A patch of loops rich in glutamate, aspartate and proline poses an awkward chemical problem: its carboxylates and exposed backbone are comfortable in water, and a binder must compensate for the water it displaces. The site here was such a patch, on a RidA family protein from Actinomycetes.

Target sequence: MPEYIISEDLPEPAGPYSHVVRAGSMVWTAGFGPADPATGEIPDGIEAQTEATIDNVERALRAVSLGLGDVVKVTAHLQHLHEHFAPFNEVYARRFTGSRPVRTTVGSDLMNILVELDVVAAAPK

Starting 78-residue minibinder: SEEAREIRAEIEVVRAAVKILFKLERAARRAISEAEASGKVSPEEIEELKRYKRMVTRAHRFLVRRMRELRAALKALQ

Folding the sequences together gives this model.
């Protein structure tokens, strides 16, 4: 049976979804943006927002005792794909070290944020 | 400016309040989980905890929205 999980380190979801779903050894996260979990503050600029977004993904993964190293797939949405791909990718490269997850990066219309990520992770054997 | 100074002051008050509400929401979620798992807390008491959590969550969301409004207003002055 899948487990539907709400992280203690993230705010109550704003809609009818879970932060994390675990089914066997596989884990899916919701989409996360760059808002500070306590204050809702959004930092200025794609680089700071990418850092904050990855921090929120990490918070979600910690709810199932996983980290960025366990991620196998990343889906990235950028508000301004052509302008922001390079600086996004620089931050991403510093945070996703070691094994390289598969990745989709697309432009999307996002609600007052520059970047949103969701991930799939696999628990180590 | 005087307007920007007033907005910054309100931001600090709201920031402090949202941090407190976030901690209360986390504590309420934990209390509910523990009460349900224990089997020692009546359904009525659990529902009271859930009502409390719902109000904390609403207050937190309200002030987060206010924070974003204040940030936007400050940015428009700069």
């Amino acid at each position: 049976m899948p487990e539907y999980i709400i992280s203690e380190d993230l705010p109550e979801p704003a809609g009818p979804y879970s932060h994390v779903v675990r089914a066997g050894s596989m884990v899916w996260t919701a989409g996360f943006g760059p808002a500070d979990p306590a204050t809702g503050e959004i930092p200025d600029g794609i680089e700071a927002q990418t850092e904050a977004t990855i921090d929120n993904v990490e918070r979600a993964l910690r709810a199932v005792s996983l980290g960025l190293g366990d991620v196998v797939k990343v889906t990235a949405h950028l508000q301004h794909l052509h302008e922001h791909f390079a600086p996004f990718n620089e931050v991403y490269a510093r945070r996703f070290t070691g094994s390289r997850p598969v990745r989709t990066t697309v432009g999307s219309d996002l609600m007052n944020i520059l970047v949103e990520l969701d991930v799939v992770a696999a628990a180590p054997k | 400016s005087e307007e920007a100074r007033e907005i910054r002051a309100e931001i600090e008050v709201v920031r402090a309040a949202v941090k407190i509400l976030f901690k209360l929401e986390r504590a309420a979620r934990r209390a509910i989980s523990e009460a349900e798992a224990s089997g020692k807390v009546s359904p009525e008491e659990i529902e009271e905890l859930k009502r409390y959590k719902r109000m904390v969550t609403r207050a937190h969301r309200f002030l987060v929205r206010r924070m974003r409004e204040l940030r936007a207003a400050l940015k428009a002055l700069q």

All structures and outcomes below were computed, and none was checked by experiment.

The binder began with two helices against the site. On helix 1, Phe22 lay against the target's Leu10, Pro11, Pro37 and Ala38, while Val18 and Lys19 rested on its Thr39. Arginines and lysines across both helices paired with the target's acidic side chains. Each mutant was made from, and compared with, the working design, meaning the best one so far.

E25K, on helix 1, was predicted to be neutral. It removed a negative charge near target Glu12, but the lysine only grazed target Glu8. New salt bridges formed elsewhere while binder Phe22 lost contact with target Leu10 and Pro11, so gains and losses may have cancelled.

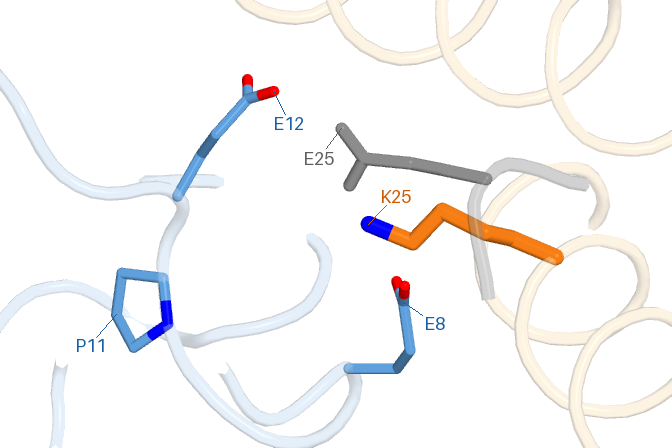
E25K is shown near target Glu8, Pro11 and Glu12, with the old side chain gray, the new one orange and target residues blue. Here and below, any dashes link polar atoms that lie close in one sampled model; the description keeps to bonds found in a majority of the models.

Combining E25D with R26K was also expected to make little difference. Binder Asp25 remained a like charge beside target Glu12. Lys26 kept the arginine's salt bridge to target Asp9 but not its hydrogen bond to the backbone of target Glu8, suggesting that this bond was dispensable.

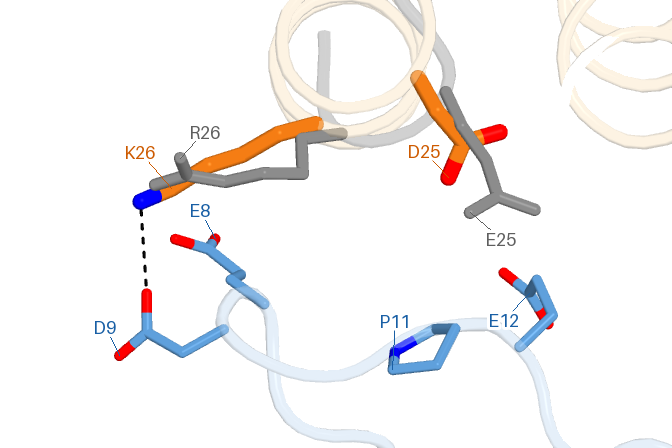
R26K and E25D are shown with target Glu8, Asp9, Pro11 and Glu12.

On helix 2, R68Q was predicted to be neutral. Glutamine made the same kind of hydrogen bond to the backbone of target Gly40 as arginine had, so the contact apparently needed no positive charge.

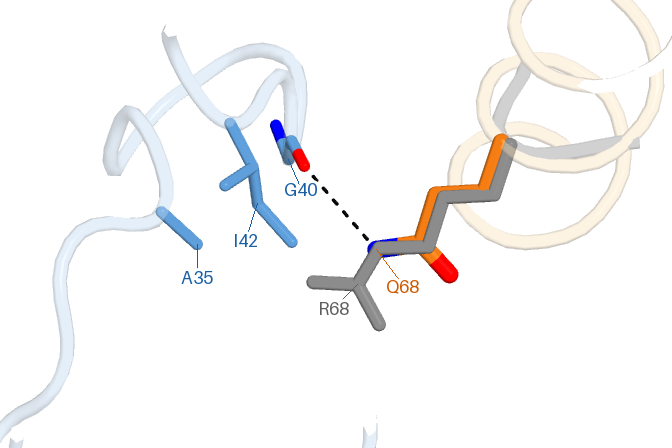
R68Q is shown with target Ala35, Gly40 and Ile42.

The T57A mutant was expected neither to help nor to hurt. Alanine on helix 2 still touched target Glu12, and the loss of hydrogen bonds from binder Arg61 to the target backbone at Glu12 and Pro13 may have been offset by added packing along helix 1.

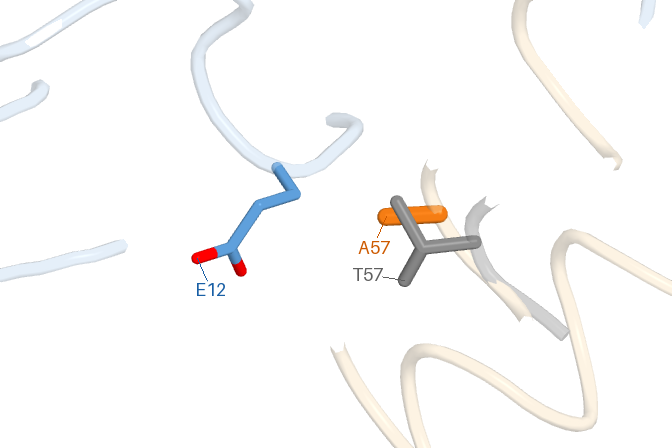
T57A is shown beside target Glu12.

K19Y was predicted to be strongly deleterious. Binder Lys19 had rested on target Thr39, whereas the mutant could not be placed reliably on the target. A broad, rigid ring may not have fitted where a flexible chain had, though there were no new contacts to confirm this.

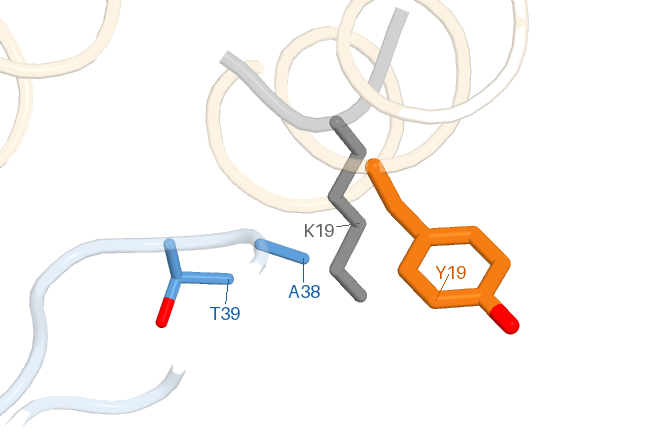
K19Y is shown with target Ala38 and Thr39.

Together, F22E and R68V were expected to hurt badly. No trustworthy binding arrangement emerged. Glutamate put a charge where binder Phe22 had covered nonpolar groups amid an acidic surface, and valine's side chain could not hydrogen-bond to target Gly40. The former seemed the likelier cause, but neither mutation was tested alone.

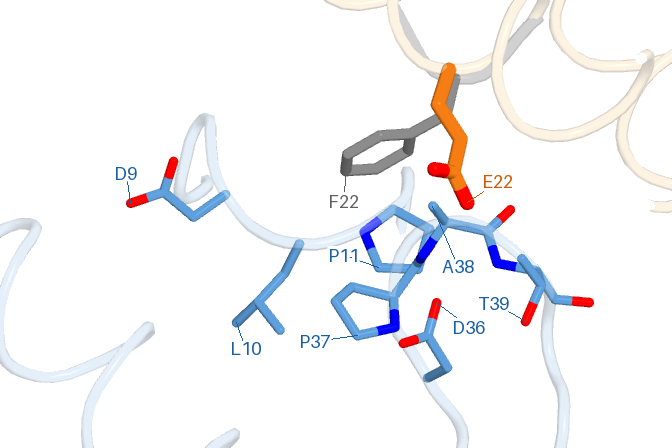
F22E is shown superimposed on the working design, near target Leu10, Pro11, Pro37 and Ala38.

For F22Y with E25S, the prediction was neutral. Binder Tyr22 preserved the ring's packing and added hydrogen bonds to the backbone of target Asp9 and Leu10, while Ser25 made no lasting contact. The new bonds may only have repaid the cost of taking a hydroxyl out of water. The starting sequence remained the working design.

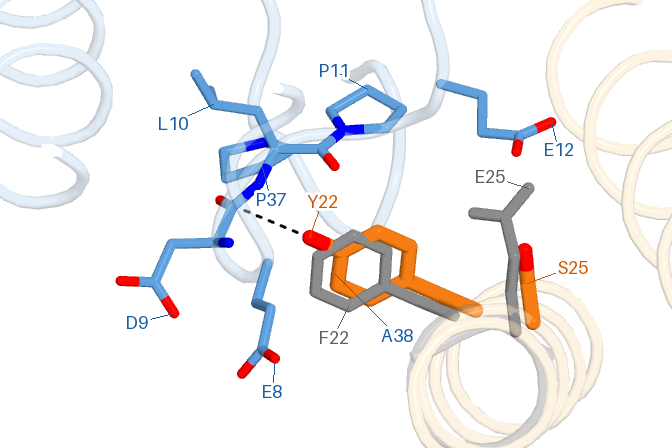
F22Y and E25S are shown with target Glu8 through Glu12, Pro37 and Ala38.

V18A was predicted to be strongly beneficial. Valine had pressed against target Thr39, while alanine only brushed Ala38 and Thr39. Its helix 1 neighbours gained packing, Arg15 with target Thr39 and Phe22 with target Asp9. A plausible reading is that the branched valine had held the helix off the loop, so a smaller side chain let it settle. V18A entered the working design.

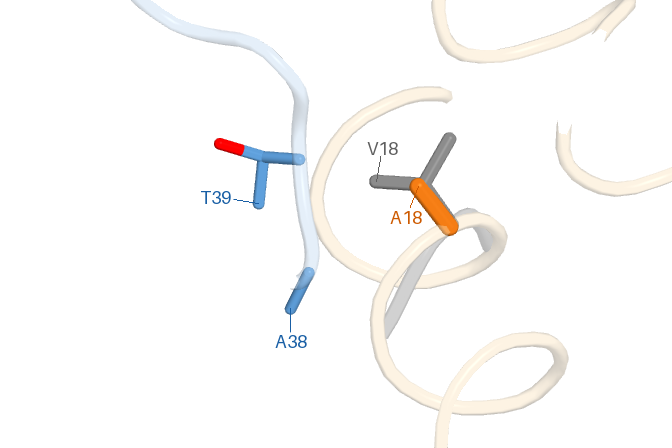
V18A is shown with target Ala38 and Thr39.

Pairing E25K with R29H was expected to help. Binder Arg29 had hydrogen-bonded to the backbone of target Ser7 and Leu10 and formed a salt bridge with target Glu12. Now Lys25 bonded to the target backbone at Glu8 and Leu10, His29 lay against target Ile6 and Glu8, and the like charge near target Glu12 was gone. E25K alone had been neutral before V18A, so the lysine may have needed the room vacated by arginine or the altered fit around Ala18. Both mutations were carried forward.

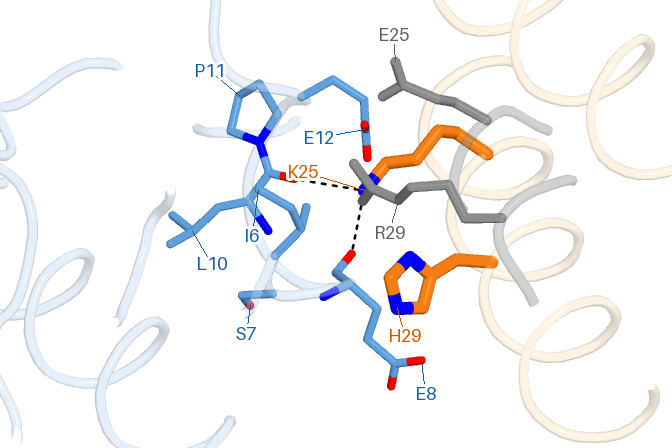
R29H and E25K are shown with target Ile6, Ser7, Glu8, Leu10, Pro11 and Glu12.

The mutant carrying K19L and M67H was predicted to be strongly deleterious. The binder sat differently, with position 19 moving from target Thr39 to Ala38, and position 67, on helix 2, from target Glu41 to Thr39. Either mutation, or both, could have driven the shift.

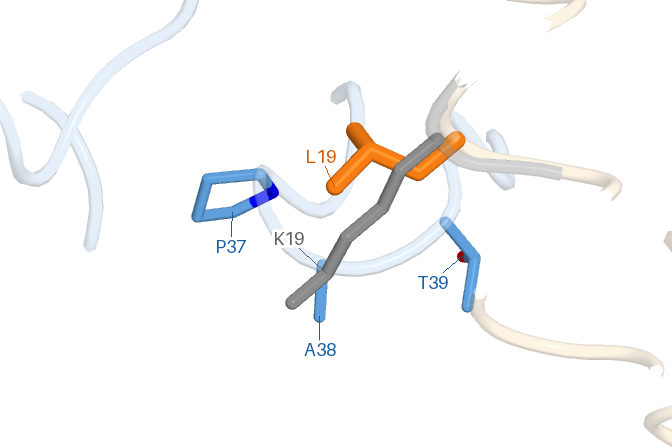
K19L is shown with the binders superimposed, near target Pro37, Ala38 and Thr39.

E12D, at the binder's own Glu12 on helix 1, had no appreciable predicted effect. Neither side chain held a contact with the target, so shortening it presumably left the interface alone.

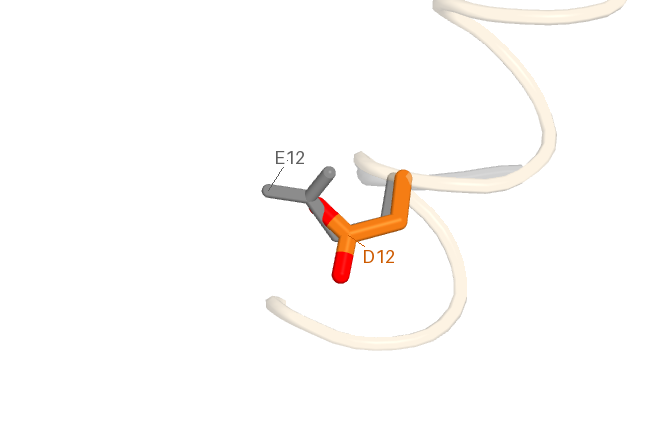
E12D is shown on the binder, with no target residue near enough to draw.

M67L was predicted to be neutral. Leucine retained methionine's packing against target Glu41 and also reached Thr39, amid small trades in neighbouring contacts. Either aliphatic side chain appeared adequate.

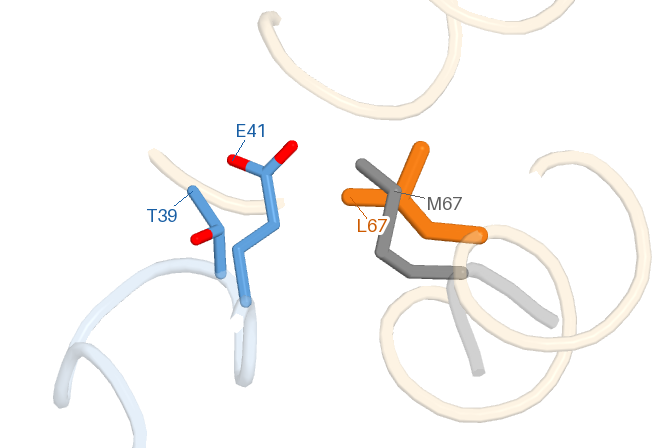
M67L is shown with target Thr39 and Glu41.

Tried on the updated working design, R68Q was again expected to change little. Binder Arg68 no longer had a persistent contact, and glutamine restored the hydrogen bond to the backbone of target Gly40, which therefore seemed to contribute little.

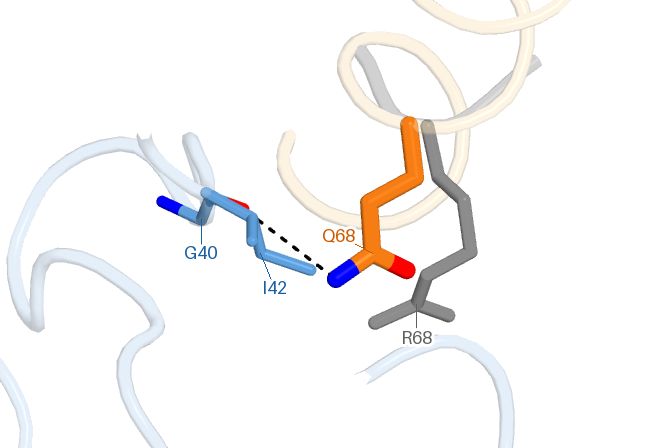
R68Q is shown with target Gly40 and Ile42.

K53L, on helix 2, was expected to hurt severely. Lysine had both packed against target Glu12 and formed a salt bridge with it. Leucine made no stable contact, and the binder adopted another position, suggesting that the charge pair had anchored it.

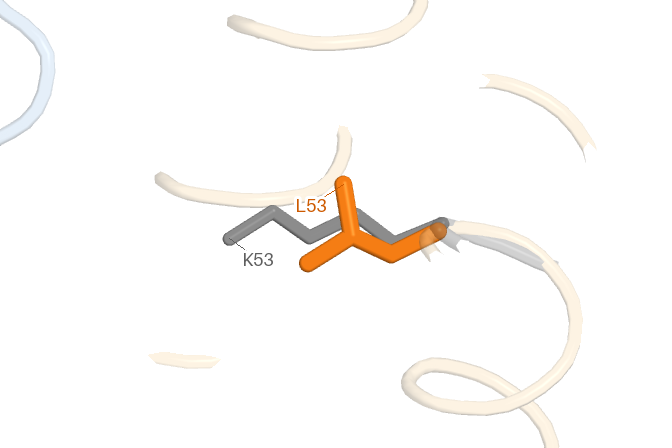
K53L is shown with the binders superimposed and no target residue near enough to draw.

R8E with K19I gave a neutral prediction. Binder position 8, on helix 1, had no regular target contact before or after, and Ile19 rested on target Thr39 as lysine had. Position 19 thus seemed to depend more on shape than on charge.

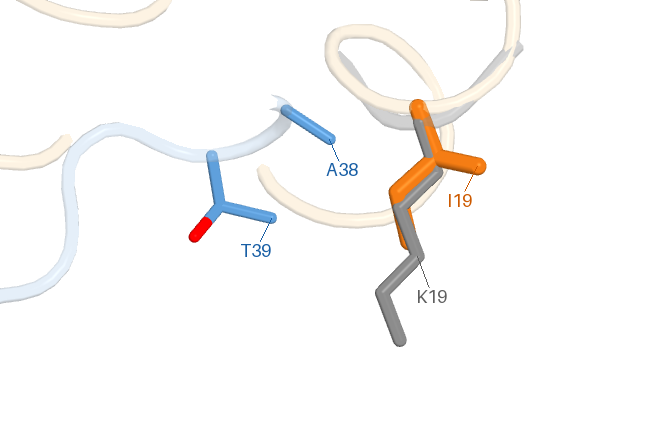
K19I is shown with target Ala38 and Thr39.

R5E and T57A together were likewise predicted to be neutral. Binder position 5, on helix 1, stayed out of the interface. Ala57 again touched target Glu12, reinforcing the impression that threonine's hydroxyl was unnecessary.

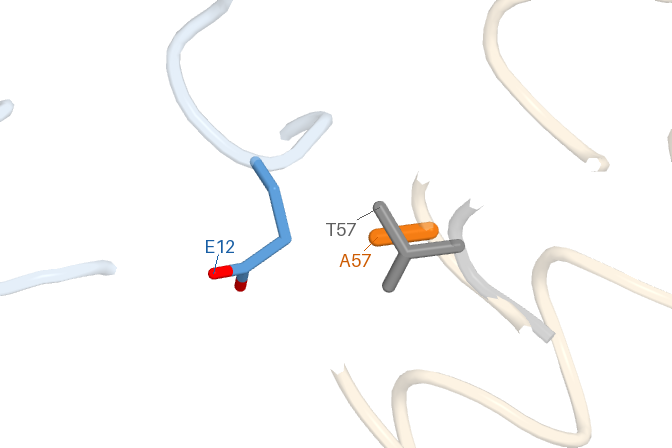
T57A is shown next to target Glu12.

The combination of F22Y and R71E was predicted to be deleterious. Binder Tyr22 kept most of the ring's packing, though not with target Leu10, and hydrogen-bonded to the backbone of target Asp9. On helix 2, Glu71 replaced a salt bridge to target Glu41 with a like charge. Since tyrosine had been tolerated earlier, repulsion was the more probable cause, although R71E was never isolated.

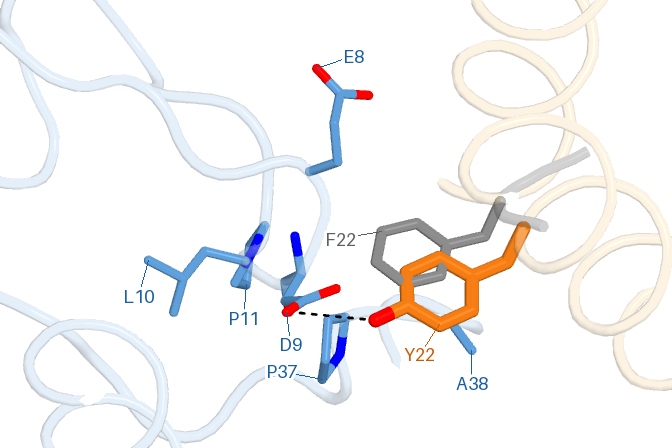
F22Y is shown with target Glu8 through Pro11, Pro37 and Ala38.

K25S was expected to hurt greatly. Serine lost lysine's hydrogen bonds to the backbone of target Glu8 and Leu10, and the binder shifted. Serine had been tolerated here alongside F22Y, when binder Arg29 was still present to hold that loop. With His29 in its place, the job had probably fallen to Lys25, illustrating how a mutation's effect can depend on its neighbours.

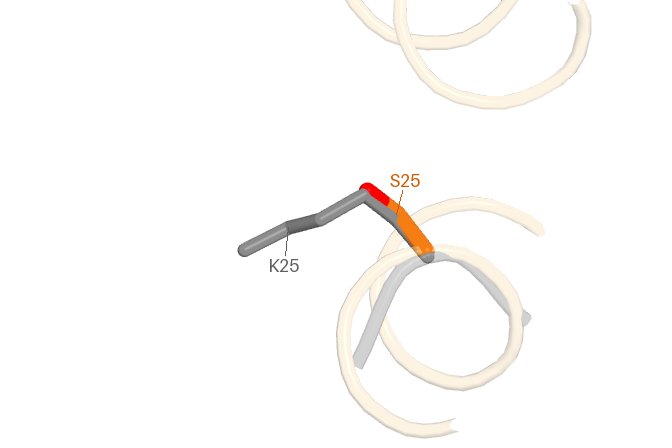
K25S is shown with the binders superimposed and no target residue near enough to draw.

The best design overall carried V18A, E25K and R29H. Its interface was modelled with confidence and predicted to be far better than that of the start.

Final sequence: SEEAREIRAEIEVVRAAAKILFKLKRAAHRAISEAEASGKVSPEEIEELKRYKRMVTRAHRFLVRRMRELRAALKALQ

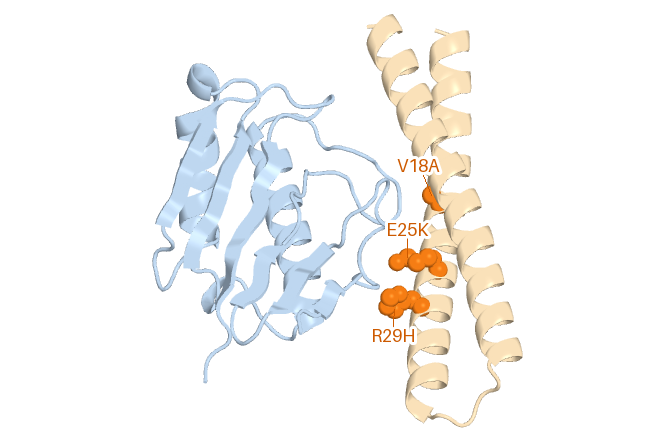
The whole final complex is shown with the target pale blue, the binder pale orange and the side chains changed by V18A, E25K and R29H as orange spheres.

Against this target, the predictions favored a binder with a small side chain at position 18 and a lysine or isoleucine at 19, both facing target Thr39, and an aromatic ring at 22 across target Leu10, Pro37 and Ala38. They favored a long, positively charged hydrogen-bond donor reaching the target backbone around Leu10, best supplied by Lys25 alongside His29. Positive charges at binder positions 53 and 71 appeared to secure target Glu12 and Glu41, while positions 57, 67 and 68 accepted modest changes. The predictions argued against a bulky ring at 19, leucine at 53, and shortening Lys25 once Arg29 was gone. Less certainly, because the evidence came from paired mutations, they also argued against acidic side chains at 22 or 71, and against combining Leu19 with His67.